The target is a DNA methyltransferase.

Target sequence: MGVDIAPQPRYPFEFVQAEAIQFLLTYGHRFDFIHASPPCQLYSKTQRIMQNDHPDLLAPTREALNAVGVPWVIENVMGAEPEMRNPVLLCGAYFGLNTYRHRLFEPGGWELKEPDHPEHVRRQTKMGRRRKPDEMGIYVGNFIGVDDAKEDLGVPWMSREGIRECIPPAYTEYVGKAFLEQLH

Starting minibinder sequence: MKKSKLYALFFKDPDGNSVSFFFYELEGRKILFISGDFGNPLYDPSKVKSPIKFKVKKFEFEIEVVES

All structures and binding effects described here are computed predictions, not measurements.

## Variant 1: S18V, G39E, N40H

Flag on S18V, G39E and N40H together: a large predicted affinity gain. In the binder's loop after strand 3, G39 has no stable contact, whereas E39 lies against target M158 and hydrogen-bonds to target S159. Neighboring H40 only grazes target W157 and M158, and position 18 in strand 2 still just brushes target V16.

A carboxylate is a good partner for a serine hydroxyl, so E39 is a plausible contributor, but the mutations are not separated and the binder also shifts position. All three carry forward.

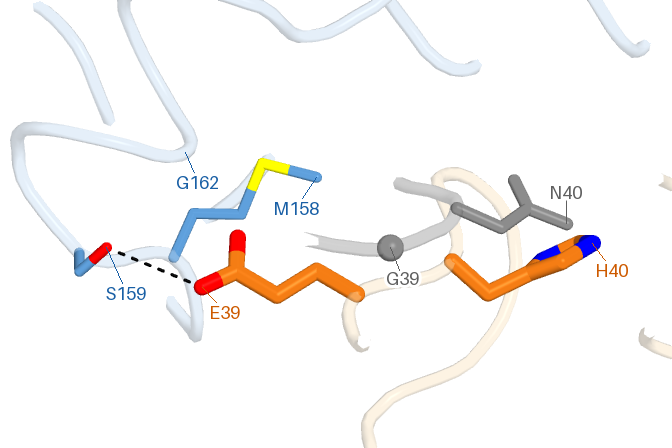
Binder mutations N40H and G39E near target M158, S159 and G162, with old side chains in gray, new ones in orange and target residues in blue. Dashes in these pictures mark polar contacts in a single prediction; only those that persist from model to model count as bonds in the text.

## Variant 2: G36N, V66Y

Relative to the best design so far, G36N with V66Y strengthens the predicted association. Binder G36, just past strand 3, skims target S37, and asparagine extends this light contact along target S37 to Q41. Position 66 in strand 5 has no lasting contact in either form.

The binder resettles, bringing its M1 against target E173 and its F10 against target F15, while its L26 leaves target G176 and L180. The gain may come from this rearrangement. Both mutations are kept.

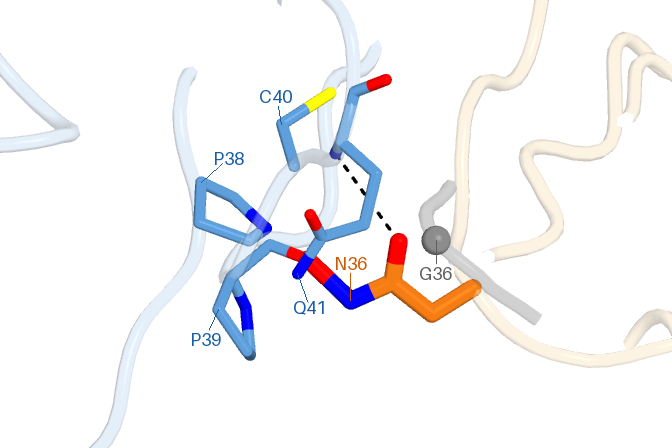
G36N beside target P38, P39, C40 and Q41, with the old binder overlaid on the new pose.

## Variant 3: F10H

F10H, placed in the best design so far, shifts modelled binding favorably. In binder strand 1, F10 rests on target F13 and F15 and shares a backbone hydrogen bond with target V16. The more polar histidine holds none of these, so its own contacts do not explain the gain.

The benefit may be indirect: the pose changes, and binder D13 meets target F15 and V16 while binder M1 reaches target L180. F10H carries forward.

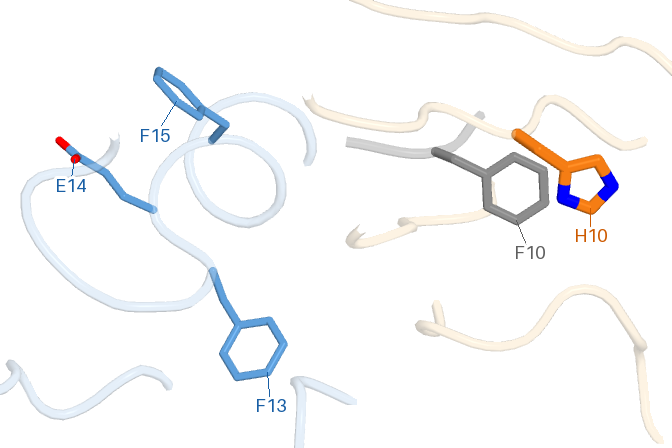
F10H with target F13, E14 and F15.

## Variant 4: P14T, V18Q

Put simply, P14T with V18Q is predicted to make the binder stick less tightly. Binder P14, between strands 1 and 2, brushes target F15, and threonine does not. Binder Q18 grazes target V16 as valine does.

Nearby, binder F11 loses target V16, and binder D13 loses both F15 and V16. Proline's rigid ring may hold this turn in shape, though V18Q could share the blame. Neither is kept.

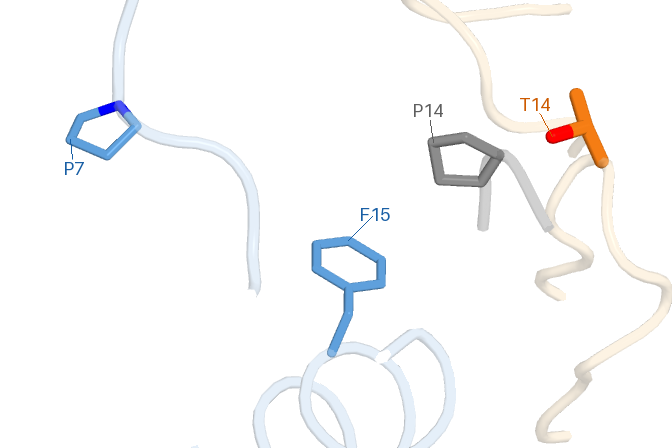
P14T with target P7 and F15.

## Variant 5: Y43P, K58D

The computed verdict on Y43P with K58D: strongly detrimental. Both sit in binder loops. K58 lies against target A6, a contact the shorter, negatively charged aspartate lacks. Position 43 trades a light touch on target W157 for equally light ones on T172 and E173.

The binder moves, and its M1 leaves target K177 and L180. Proline's backbone constraint or the lost reach of lysine could be responsible. Both mutations are dropped.

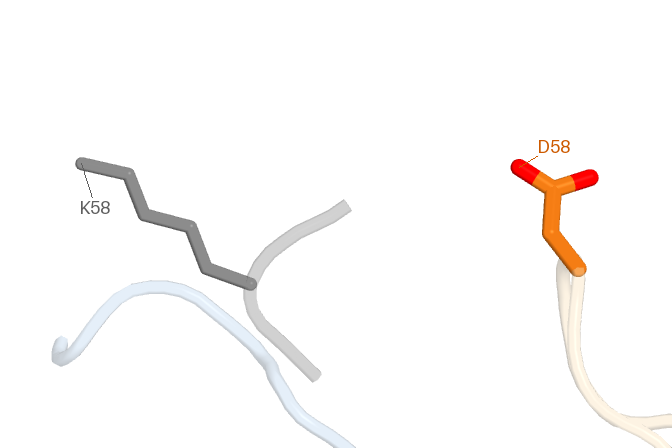
K58D, with the old binder overlaid on the new pose and no target residue near enough to draw.

## Variant 6: K30I, I31W, S35E

Flag on K30I, I31W and S35E: a large predicted affinity loss. All lie in binder strand 3, which pairs with a target strand. I30 keeps lysine's contact with target F31 but lacks its backbone hydrogen bond to target F33. W31 reaches beyond target F33 to G176, F179 and L180, while E35, like serine, only skims the surface.

The bulky tryptophan may disturb the strand pairing despite touching more of the target, but no variant isolates it. None is kept.

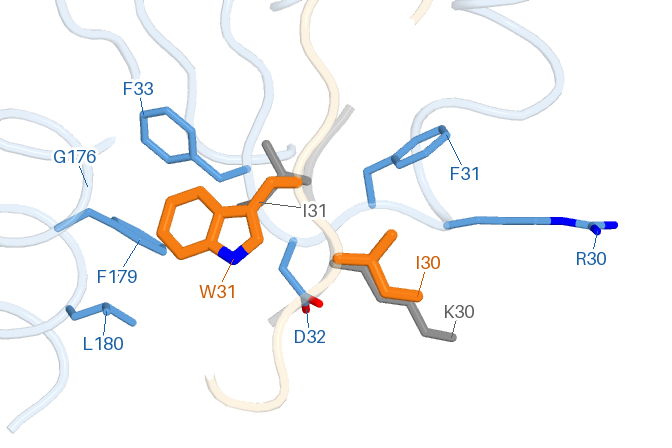
K30I and I31W among target F31, D32, F33, G176, F179 and L180.

## Variant 7: D13E, P14A

Relative to the best design so far, D13E with P14A weakens the modelled association. At the end of binder strand 1, D13 contacts target F15 and V16; the longer glutamate keeps V16 but exchanges F15 for target P12. Alanine loses proline's light touch on F15, and binder F11 and N17 come off V16.

As in variant 4, removing P14 accompanies lost contacts around the turn, suggesting that its shape matters. The pair is discarded.

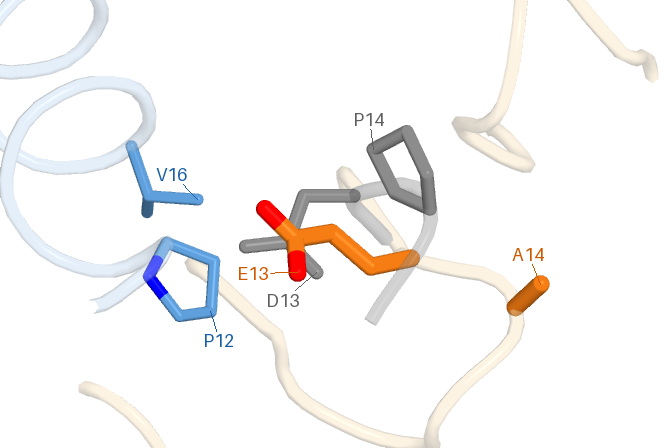
D13E and P14A near target P12 and V16, with the old binder overlaid on the new pose.

## Variant 8: V19W, L32W

V19W and L32W, placed in the best design so far, shift predicted binding sharply for the worse. Binder V19 in strand 2 normally meets target V16 and E19. Binder L32 in strand 3 nestles among target F23, F31 and I34, with its backbone bonded to target F33 and H35.

The variant cannot be placed reliably on the target, so its contacts are unknown. Tryptophan is probably too large for one or both sites. Neither is retained.

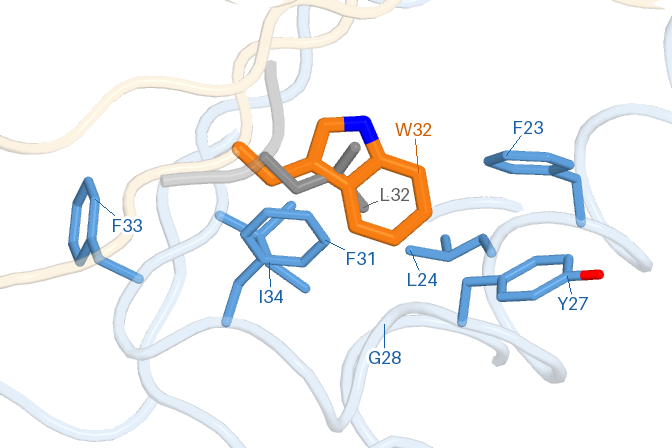
L32W with target F23, L24, Y27, F31 and I34.

## Variant 9: Y43F

Put simply, Y43F is expected to make the binder stick much less tightly. This loop residue grazes target W157 with or without its hydroxyl, so the local contacts do not explain the loss. Farther away, binder V19 and F21 lose target E19, and binder K58 loses target A6. The best design so far is unchanged.

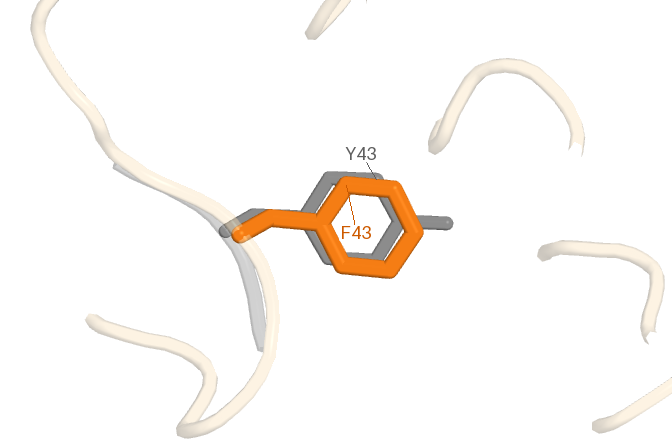
Y43F, with no target residue near enough to draw.

## Variant 10: F33E, D37G, Y43F

The computed verdict on F33E, D37G and Y43F: beneficial. In binder strand 3, E33 lies against target H35 as phenylalanine does, offering the histidine a polar partner. In the following loop, G37 gives up aspartate's faint contact with target E165, possibly easing repulsion between like charges. The backbone of binder F43 now hydrogen-bonds to target W157.

Binder E39 also gains a bond to the backbone of target S159, and binder L26 returns to target G176 and L180. Since Y43F alone is strongly unfavorable, its effect appears to depend on its companions or be outweighed by them. All three carry forward.

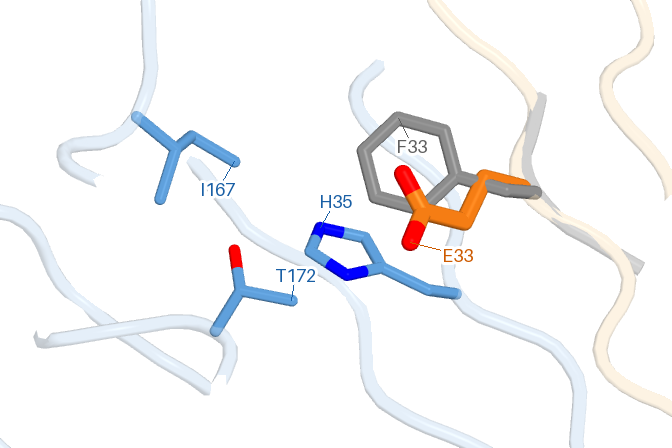
F33E with target H35, I167 and T172.

## Variant 11: K5N, R29I

Flag on K5N with R29I: a predicted affinity loss. Binder loop position 5 has no stable contact either way. In strand 3, R29 lies along target D32, L180 and L183; isoleucine exchanges L183 for F179 and offers no positive charge to D32. Binder L26 and I31 also lose packing.

Arginine may suit this mixed patch because it combines a long hydrocarbon stem with a charged tip. Neither mutation is kept.

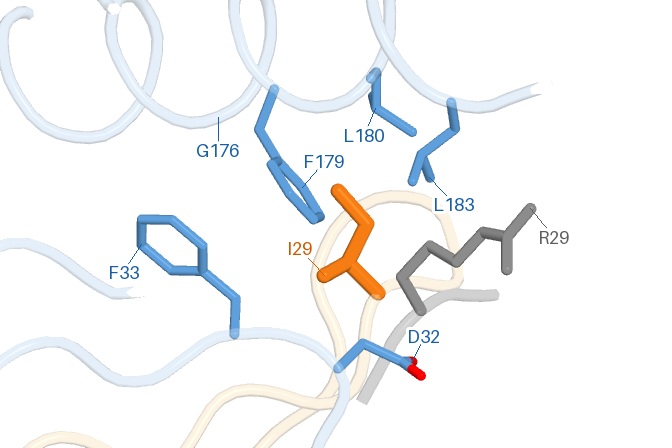
R29I with target D32, F179, L180 and L183.

## Variant 12: F11L, N36G, K58D

Relative to the best design so far, F11L, N36G and K58D greatly weaken the predicted association. In strand 1, binder F11 covers target F15, V16 and E19, while leucine reaches only E19. In the binder's loops, glycine reduces N36's packing against target P39 to a graze, and D58 again loses target A6.

Each smaller side chain gives up contact, so the cost may be shared. All are dropped.

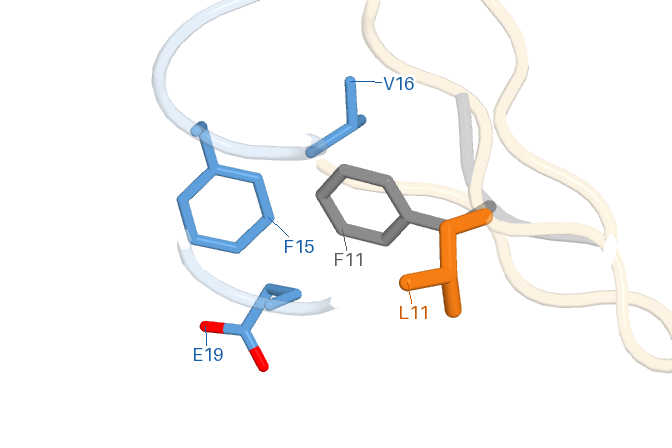
F11L with target F15, V16 and E19.

## Variant 13: F21N, P41I

F21N and P41I, placed in the best design so far, shift computed binding very unfavorably. Binder F21 in strand 2 spans target E19, A20 and F23 along a helix, and binder loop residue P41 sits against target M158 and P169.

No trustworthy arrangement of the complex emerges. Asparagine would remove a broad nonpolar face, and isoleucine could reshape the loop, but both explanations are inferences. Neither mutation is retained.

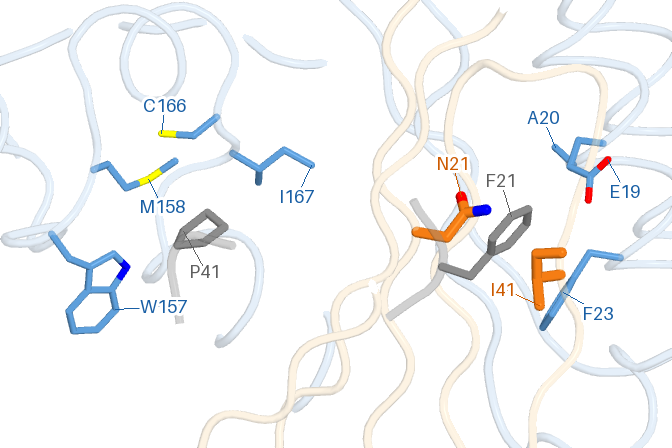
P41I and F21N overlaid on the earlier design's pose, with target E19, A20, F23, W157, M158, C166 and I167.

## Variant 14: V19F

Put simply, V19F is predicted to loosen the binder's hold. Valine in strand 2 fits against target V16 and E19, whereas phenylalanine finds no stable contact. Binder D13 and P14 also lose target F15, and binder N17 loses target V16.

This single mutation suggests there is little room beside the target helix, consistent with the variant containing V19W. Valine stays.

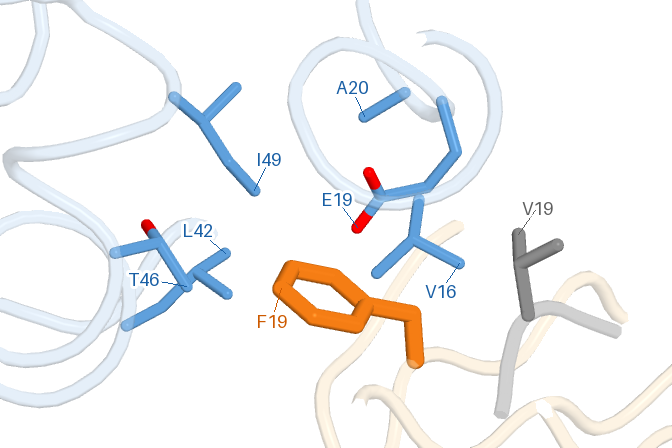
V19F with target V16, E19, A20, L42, T46 and I49.

## Variant 15: F11W, R29L, F59W

The computed verdict on F11W, R29L and F59W: detrimental. In binder strand 1, W11 keeps target E19 but loses F15 and V16. In strand 5, W59 keeps target F15 but loses P7. In strand 3, L29 retains arginine's partners and adds target F179, but carries no charge beside target D32.

Crowding by larger rings around F15, or the missing charge, could account for the result. None is kept.

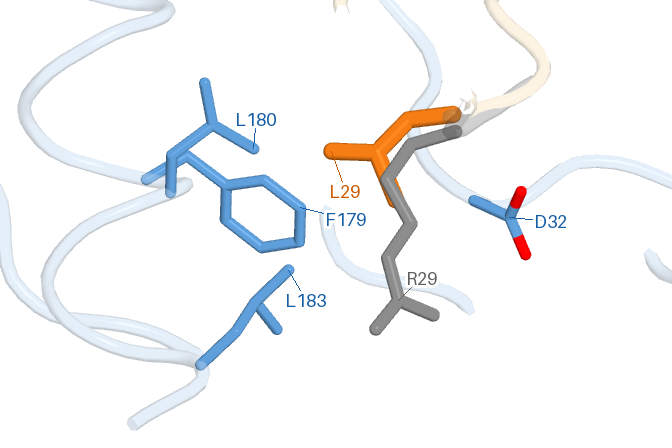
R29L with target D32, F179, L180 and L183.

## Variant 16: F11W, P45K

Flag on F11W with P45K: little predicted change in affinity. Here binder W11 holds target F15 and E19 and loses V16. In the loop after strand 3, lysine only brushes target W157, where P45 sits firmly against it.

New contacts from binder M1 to target L180 and binder V19 to target F15 may offset the losses. Tryptophan seems tolerable at position 11 in this setting, but neither mutation carries forward.

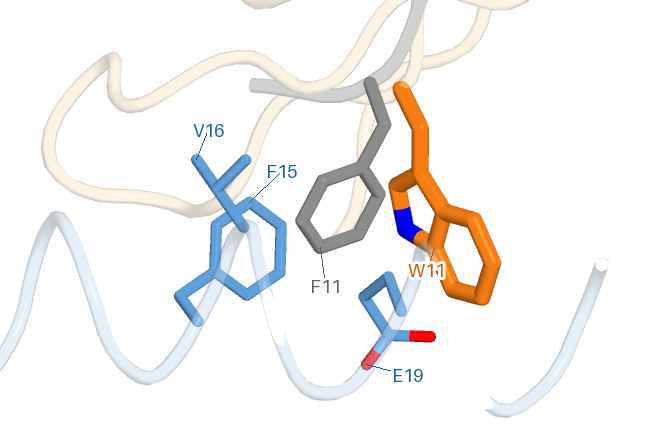
F11W with target F15, V16 and E19.

## Final design

Variant 10 is the best overall, with far better predicted binding than the start. It carries F10H, S18V, F33E, G36N, D37G, G39E, N40H, Y43F and V66Y.

Final sequence: MKKSKLYALHFKDPDGNVVSFFFYELEGRKILEISNGFEHPLFDPSKVKSPIKFKVKKFEFEIEVYES

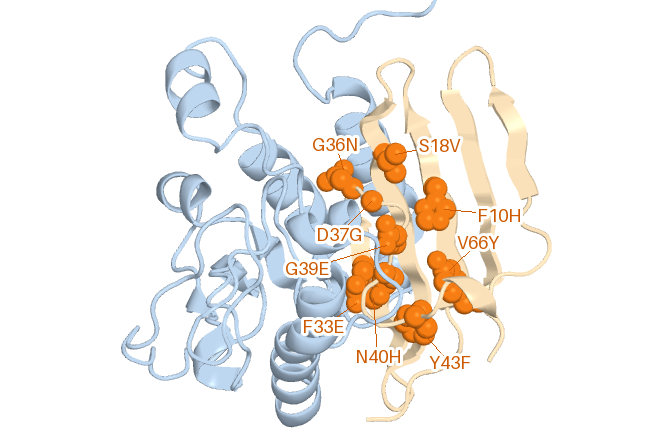
The final complex, with the target in pale blue, the binder in pale orange and side chains that differ from the start as orange spheres.

The predictions favor a binder whose strand 3 pairs with target D32 to S37 through the backbone of positions 30, 32 and 34. Around it, aliphatic L32 and I34 and aromatic F21 and F23 cover the target's nonpolar patch of A20, F23, L24 and F31. Near target F15, V16 and E19, they favor an aromatic ring at binder position 11, proline at 14 and a compact valine at 19.

On the target's W157 to S159 loop, the preferred design places a hydrogen-bonding glutamate at 39 and prolines at 41 and 45. Long, basic side chains appear useful at binder positions 29 and 58, though neither is tested alone.

The predictions argue against large rings at binder position 19 and against Y43F on its own. Combined variants also suggest avoiding tryptophan at 31 or 32, a small polar residue at 21, proline at 43 and aspartate at 58.